# Substitutions in an antibody Fv directed at a HicB family antitoxin

The target is a HicB family antitoxin from a type II toxin-antitoxin system of Bacteroidota, possibly one domain of it. The site spans a partly acidic helix and neighbouring strands and loops.

Target sequence: MKLTMIVSEGANGFFIGKIQEIPAVLTQGRSIEEAQENLQDALELYLEDMREENATDNAVWKKDLTLA

Starting Fv: VH: EVQLQQSGVELVRAGSSVKMSCKASGYTFTHHYINWVKQRPGQGLEWIGYNNPGNGDTTYNEKFKGKTTLTVDKSSNTAYMQLRSLTSEDSAVYFCARIMIAISPGLFDYWGQGTTLTVSS VL: DIQMTQIPSSLSASLGDRVSISCRASNDISEILNWYQQKPDGTIKLLIYFTDNLESGVPSRFSGSGSGTDYSLTISNLEQEDIATYFCQQGLDEPYTFGGGTKLEIK

Backbone model:
Amino acid sequence: MKLTMIVSEGANGFFIGKIQEIPAVLTQGRSIEEAQENLQDALELYLEDMREENATDNAVWKKDLTLA
Amino acid sequence: EVQLQQSGVELVRAGSSVKMSCKASGYTFTHHYINWVKQRPGQGLEWIGYNNPGNGDTTYNEKFKGKTTLTVDKSSNTAYMQLRSLTSEDSAVYFCARIMIAISPGLFDYWGQGTTLTVSS
Amino acid sequence: DIQMTQIPSSLSASLGDRVSISCRASNDISEILNWYQQKPDGTIKLLIYFTDNLESGVPSRFSGSGSGTDYSLTISNLEQEDIATYFCQQGLDEPYTFGGGTKLEIK
Repeated sequence: MKLTMIVSEGANGFFIGKIQEIPAVLTQGRSIEEAQENLQDALELYLEDMREENATDNAVWKKDLTLA
Repeated sequence: EVQLQQSGVELVRAGSSVKMSCKASGYTFTHHYINWVKQRPGQGLEWIGYNNPGNGDTTYNEKFKGKTTLTVDKSSNTAYMQLRSLTSEDSAVYFCARIMIAISPGLFDYWGQGTTLTVSS
Repeated sequence: DIQMTQIPSSLSASLGDRVSISCRASNDISEILNWYQQKPDGTIKLLIYFTDNLESGVPSRFSGSGSGTDYSLTISNLEQEDIATYFCQQGLDEPYTFGGGTKLEIK
């Protein structure tokens, strides 16, 4: 499974990083490298928060999947 | 469920200070910056600044430096805003709001219900 | 600071109408433009983020568009519950700034 990181030039000296498949994951940096690093961190935080915010108390079965 | 529960209505005298709260629940408090926004009657919204609850760092809109102090208490998942040297210009509704992803551009995905502050002379 | 100009400041329309609200930034904001709805009771919620992404639970009759400095919110098929004040907000650069608001009334 692949996700695509996109970095483009933005206004005010920013580079804008986004995850193509997940529009909510967008960040910025003062260099391409900084935007890439921030984007990886943002993706991790977003996914971790989605696990917590979508947790349910009445599931009849759960299993964690780890993707290679 | 993500919630930001703000403290109640404040009626205070000019020249004094006030401290209001914003209690977060339903998410990991340290993963999201807490912002504060001012709305005067018939006026738009003004961004005041934010705390990073993970490390306690703050960023202020220059217009509000000297007027406000933003703090957090991680043990109670609560953010605080103190306003000092109150004048009638400080009478407003104050909102807290969460940034969706801590290290991302300003996007406020959840808002508290607002705290009304009235400053009397 | 990036100034946000929102037009119109108030709007009166009929149920079922299609309306659009304009938001202009004083500087390119790289499509980092969000829309919020404030109900008459004062509560605020996010409608659209990063120009055209609909927040979860928001009806599809709301849509956003734009680029550069010029952005819009469109509400199709107006319903009574859409009575609110709408704000745009740029999130590119601090201080984050809001448009002056558009108060929508149903006549």

All structures and binding outcomes here are in silico predictions, not measurements. Binder residues are labelled VH or VL and numbered sequentially along each chain; unlabelled residues are the target's. Each candidate is built on and compared with the working design, the best so far.

## 1. VH T28S and VL F50L

VH Thr28 hydrogen-bonds to Glu52, and VL Phe50 rests against Ala24 and Leu26. Per the model, binding moves sharply downward, and the pair is dropped. VH Ser28 still bonds to Glu52, whereas VL Leu50 no longer reaches Ala24, so losing the aromatic ring is the likelier cause.

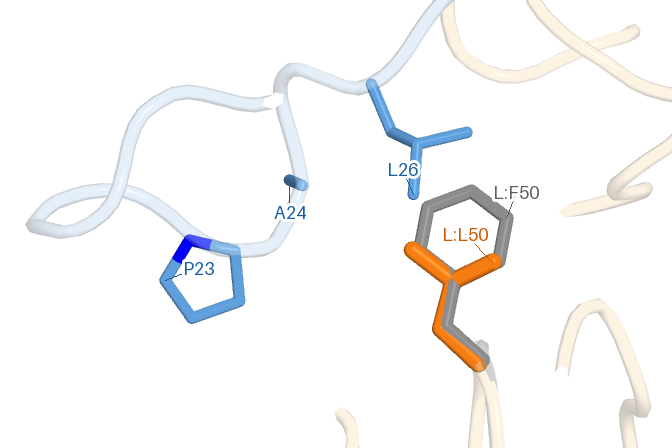
VL F50L, with the old side chain gray, the new one orange, and target Pro23, Ala24 and Leu26 blue. Each close-up shows one of several predicted models, with close polar atoms joined by dashes; the description keeps to bonds found in a majority of the models.

## 2. VH G26V and VL S30H

VH Gly26 grazes Glu53; VL Ser30 hydrogen-bonds to the Ala11 backbone and contacts Ile16. The modelled interface is likely worse, so the working design stands. VH Val26 remains peripheral, while VL His30 lies against Gly10 and Ile16 without the bond. Neighbouring loop contacts also disappear, but no single cause emerges.

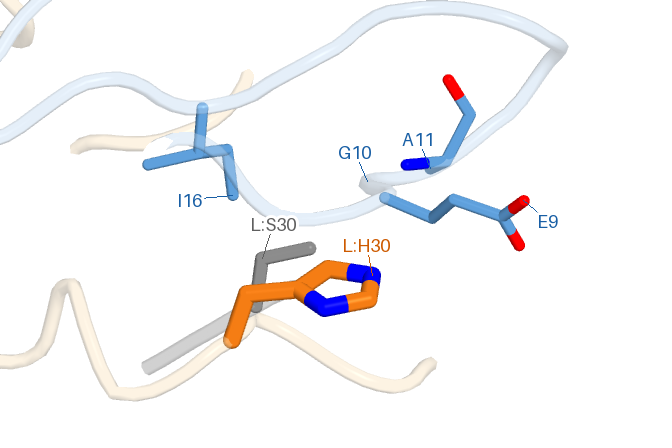
VL S30H beside target Gly10, Ala11 and Ile16.

## 3. VL L92F and VL D93V

VL Leu92 contacts Ala11, Asn12 and Phe14, and its backbone bonds to Gln28; VL Asp93 bonds to Asn12 and touches Phe14. Predicted binding stays about level, and neither substitution is kept. VL Phe92 preserves the backbone bond, while VL Val93 disengages, suggesting that the Asn12 bond is dispensable.

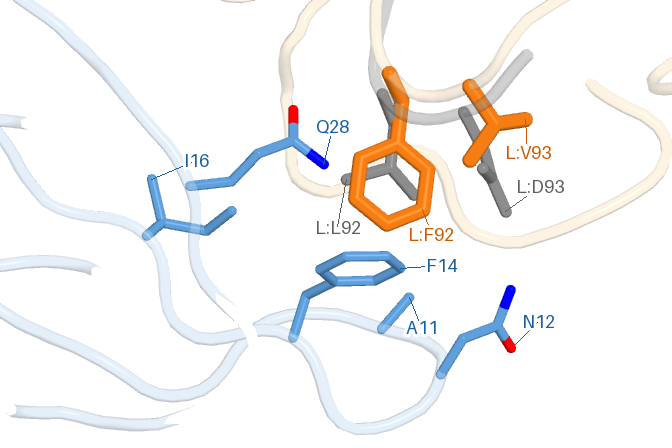
VL L92F and D93V near target Ala11, Asn12, Phe14 and Gln28.

## 4. VH P105G and VL S30F

VH Pro105 lies along Leu26, Thr27 and Gln28, while VL Ser30 engages Ala11 and Ile16. The pair produces tighter predicted binding, and this candidate becomes the working design.

The pose shifts. VH Gly105 only skims Leu26, and VL Phe30 covers Gly10, Ala11 and Ile16. VH Met100 gains Leu45 and Tyr46, and VH Ala102 gains Ala42, as VH Ile101 leaves Val25, Ala42 and Tyr46. Glycine's flexibility may let CDR-H3 resettle against the helix, although neither substitution is tested alone.

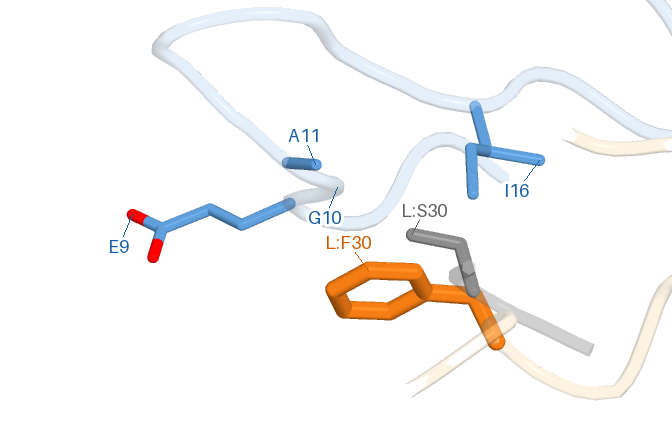
VL S30F beside target Gly10, Ala11 and Ile16.

## 5. VH M100H and VL F30S

VH Met100 contacts Leu45, Tyr46 and Asp49; VL Phe30, here reverting to serine, covers Gly10, Ala11 and Ile16. The result is expected to be a superior binder and becomes the working design.

VH His100 keeps methionine's packing partners and adds a hydrogen bond to Asp49, while VL Ser30 recovers its Ala11 bond. A polar ring plausibly suits a helix face that is both hydrophobic and acidic, though the reversion may also contribute.

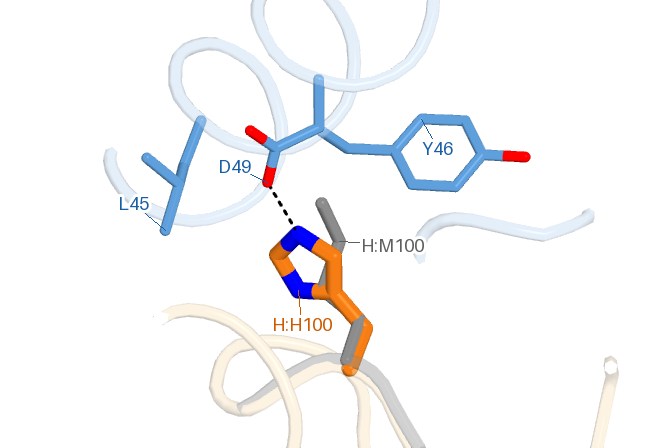
VH M100H against target Leu45, Tyr46 and Asp49.

## 6. VH R98V and VL F50W

VH Arg98 forms a salt bridge with Glu53, and VL Phe50 covers Ala24 and Leu26. Modelled binding moves steeply downward, and both substitutions are discarded. No reliable pose emerges from which to read contacts. Valine cannot form the salt bridge and tryptophan may be too bulky, but either explanation is conjecture.

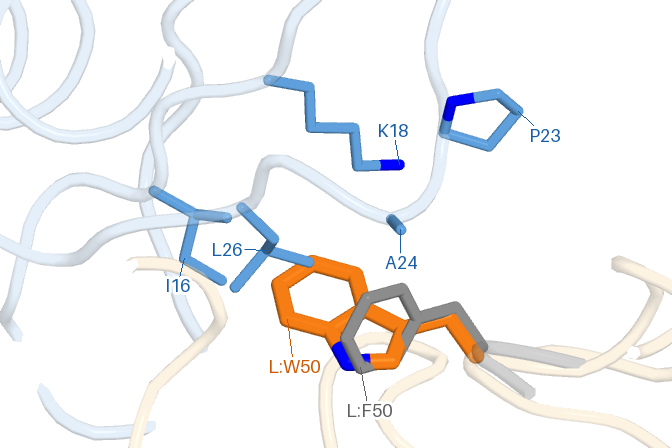
VL F50W laid onto the earlier design's pose, near target Pro23, Ala24 and Leu26.

## 7. VH G26P and VL G91R

The two glycines only brush Glu53 and Gln28, respectively. The computed interface is likely far worse, and the candidate is set aside. Neither new residue makes substantial contact, while CDR-H3 loses packing against Val25, Leu26 and Tyr46. Added rigidity or bulk may disturb the loops indirectly.

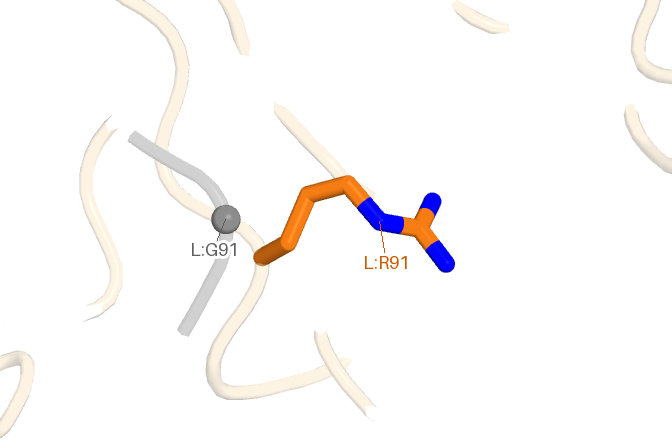
VL G91R, with no target residue close enough to be drawn.

## 8. VH S104D and VL N27H

VH Ser104 contacts Leu26 and Thr27 and hydrogen-bonds to the backbones of Leu26 and Gln28; VL Asn27 now lacks a consistent partner. Predicted binding holds roughly steady, leaving the working design in place. VH Asp104 retains both bonds and VL His27 remains unengaged, which probably explains the tolerance.

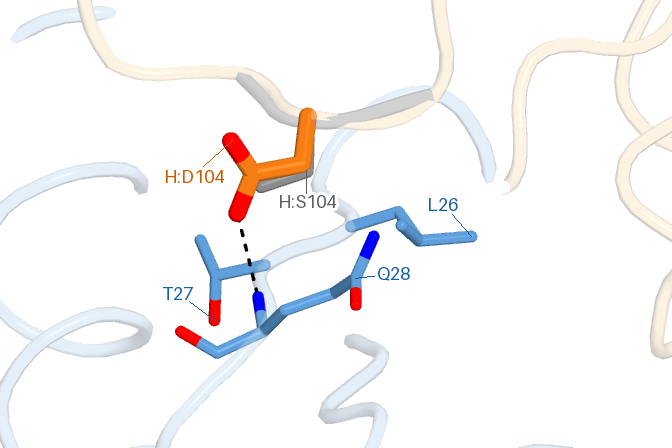
VH S104D along target Leu26, Thr27 and Gln28.

## 9. VH H31K and VL D28M

VH His31 contacts Leu45 and bonds to Asp49, while VL Asp28 touches Ala11. The pair produces much looser predicted binding and is dropped. VH Lys31 forms salt bridges with Glu48 and Asp49 but leaves Leu45, and VL Met28 scarcely reaches Ala11. VH His100 also loses Tyr46, and VL Leu92 its Gln28 bond. The new charge pairs apparently cannot offset these losses.

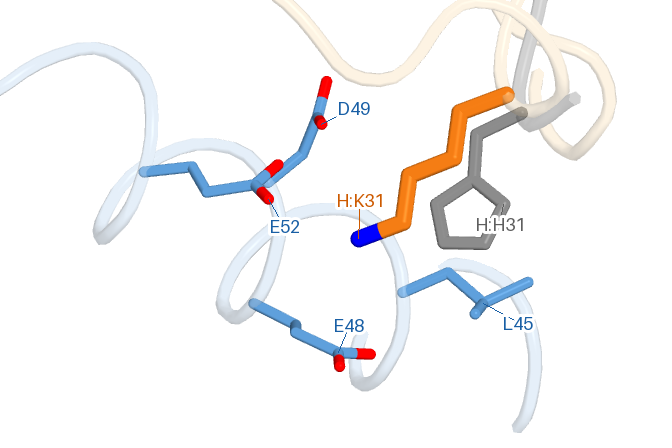
VH H31K near target Leu45, Glu48 and Asp49.

## 10. VH H31N and VH H100F

Both histidines contact Leu45 and hydrogen-bond to Asp49, with VH His100 also meeting Tyr46. The candidate is expected to be an inferior binder and is not retained. VH Asn31 keeps the bond without the packing, and VH Phe100 the packing without the bond. Histidine may suit these positions because it supplies both.

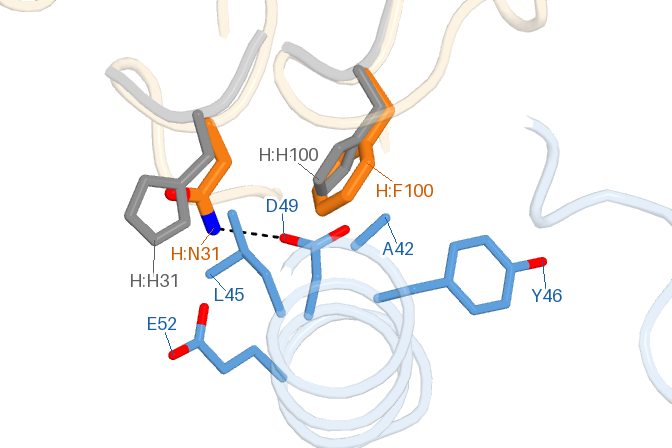
VH H31N and H100F against target Leu45, Tyr46 and Asp49.

## 11. VH T28D and VH S104D

VH Thr28 bonds to Glu52, and VH Ser104 to the strand at Leu26 and Gln28. Per the model, binding moves little either way, so the working design stays. VH Asp104 again preserves the strand bonds. VH Asp28 loses Glu52, suggesting that this bond contributes little.

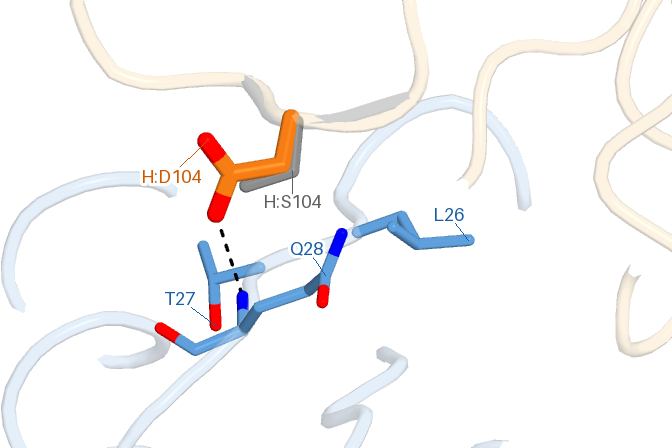
VH S104D beside target Leu26, Thr27 and Gln28.

## 12. VH A102P and VL I32P

VH Ala102 sits against Ala42, and VL Ile32 against Leu26. The predicted interface is likely far worse, and neither proline is kept. The pose is too uncertain to assign contacts. Proline restricts the backbone and removes its amide hydrogen, which could distort either loop.

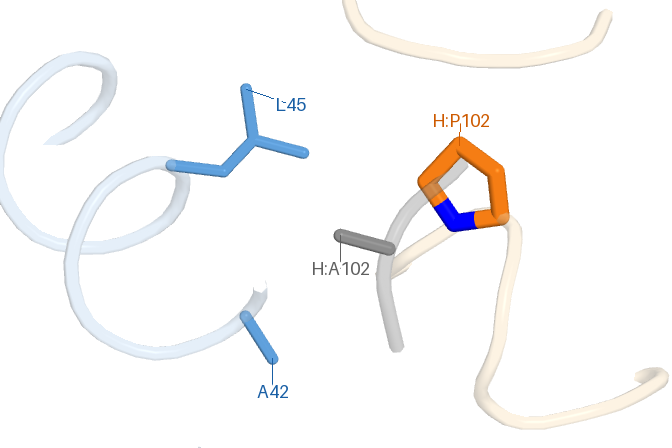
VH A102P near target Ala42 and Leu45.

## 13. VH H100P and VH S104T

VH His100 engages Leu45, Tyr46 and Asp49, while VH Ser104 follows the strand from Leu26 to Gln28. Computed binding goes down, and the pair is discarded. VH Pro100 makes no lasting contact; VH Thr104 keeps the Leu26 backbone bond but loses the Gln28 bond. Either loss could be responsible.

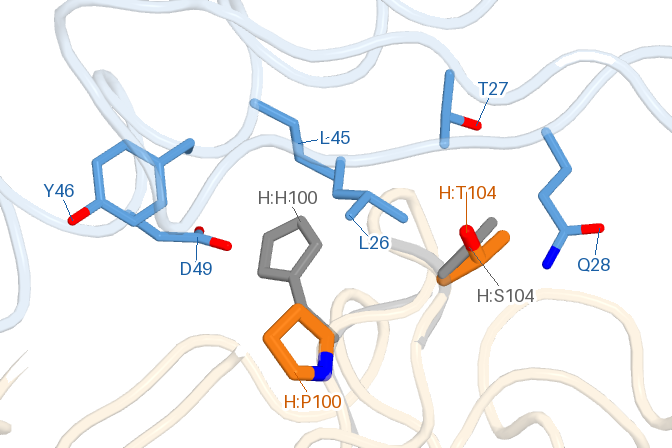
VH H100P and S104T with target Leu26, Gln28, Leu45, Tyr46 and Asp49.

## 14. VL F50I and VL L92N

VL Phe50 spans Ala24 and Leu26; VL Leu92 touches Asn12 and bonds through its backbone to Gln28. The substitutions produce looser modelled binding and are dropped. VL Asn92 keeps that bond and adds one to Asn12. VL Ile50, like leucine earlier, misses Ala24, again suggesting that the ring's reach matters.

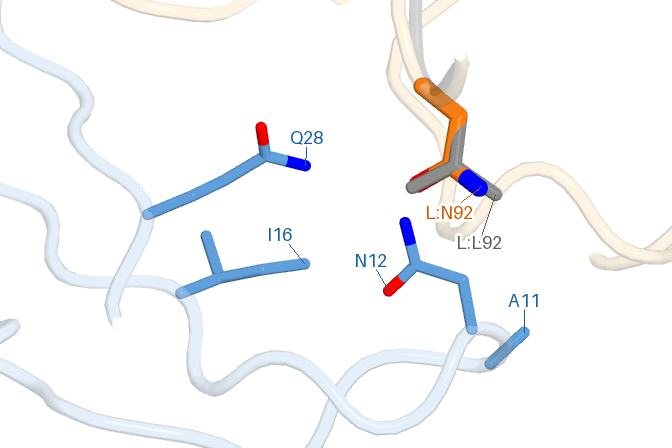
VL L92N near target Ala11, Asn12 and Gln28.

## 15. VH R98N and VL D93Y

VH Arg98 pairs with Glu53, and VL Asp93 bonds to Asn12. The candidate is predicted to be a far inferior binder and is set aside. VH Asn98 disengages, although VH His32 picks up a bond to Glu53. VL Tyr93 leans on Asn12, and VL Leu92 loses its Gln28 bond. Since candidate 3 tolerates replacing VL Asp93, the missing salt bridge is the likelier cause.

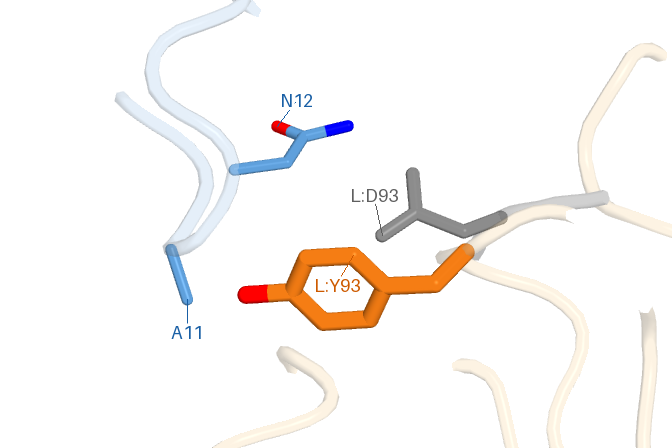
VL D93Y beside target Ala11 and Asn12.

## 16. VH S104N and VL F50E

VH Ser104 bonds to Leu26 and Gln28, and VL Phe50 covers Ala24 and Leu26. Modelled binding moves downward, so the working design stands. VH Asn104 still bonds to both strand residues. VL Glu50 gains a salt bridge with Lys18 but loses Ala24, and its charge probably suits this nonpolar patch poorly.

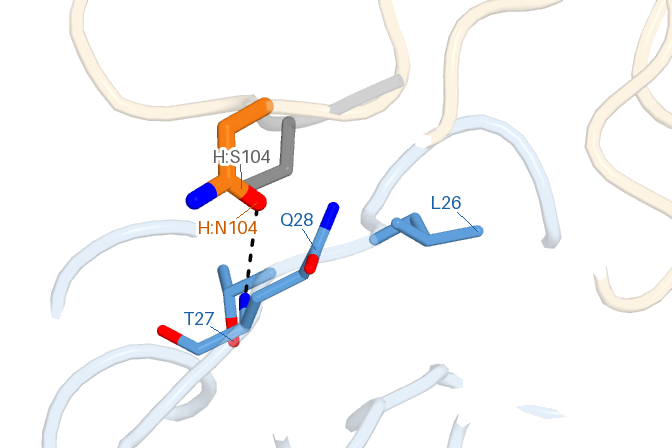
VH S104N along target Leu26, Thr27 and Gln28.

## 17. VH H100R and VH S104W

VH His100 meets Leu45, Tyr46 and Asp49, while VH Ser104 pairs backbone to backbone with Leu26. The computed interface is likely far worse, and both substitutions are discarded. VH Arg100 leaves the helix despite its complementary charge, and VH Trp104 lies along the strand without the Leu26 bond. These larger side chains may displace CDR-H3.

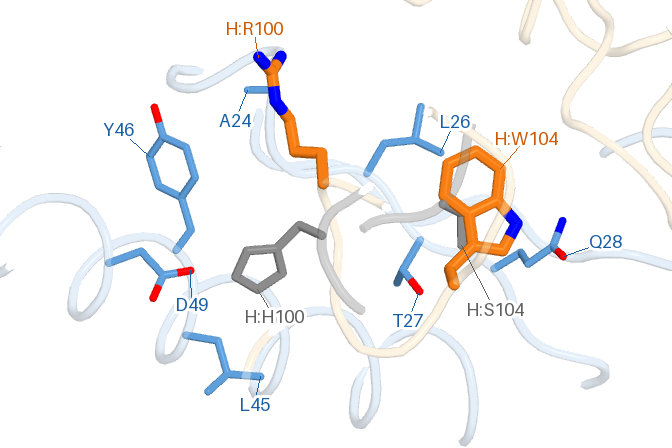
VH H100R and S104W with target Ala24, Leu26, Gln28, Tyr46 and Asp49.

## The resulting design and the target's preferences

Candidate 5 is the best overall. It carries VH M100H and VH P105G with the original VL, and is predicted to bind far better than the starting Fv, through a confidently modelled interface.

Final Fv: VH: EVQLQQSGVELVRAGSSVKMSCKASGYTFTHHYINWVKQRPGQGLEWIGYNNPGNGDTTYNEKFKGKTTLTVDKSSNTAYMQLRSLTSEDSAVYFCARIHIAISGGLFDYWGQGTTLTVSS VL: DIQMTQIPSSLSASLGDRVSISCRASNDISEILNWYQQKPDGTIKLLIYFTDNLESGVPSRFSGSGSGTDYSLTISNLEQEDIATYFCQQGLDEPYTFGGGTKLEIK

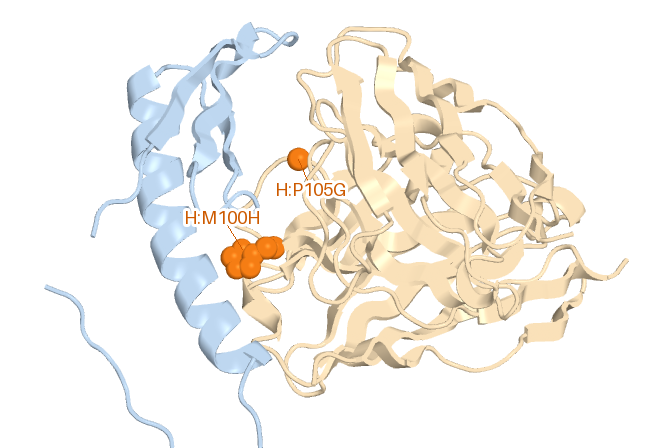
The final complex, with the target pale blue, the binder pale orange, and the changed side chains of VH M100H and P105G as orange spheres.

On the helix, the predictions favor histidines at VH 31 and VH 100, each packing against Leu45 and bonding to Asp49, and arginine at VH 98 to pair with Glu53. Along the strand, they favor serine or aspartate at VH 104, bonded to the Leu26 and Gln28 backbones, followed by a flexible glycine at VH 105. Phenylalanine at VL 50 appears best suited to covering Ala24 and Leu26, whereas the hydrogen bonds from VH Thr28 and VL Asp93 seem dispensable.

The predictions disfavor new prolines in the contact loops, bulky replacements in CDR-H3, and salt bridges gained at the expense of packing. Because every candidate changes two residues, these preferences remain inferences.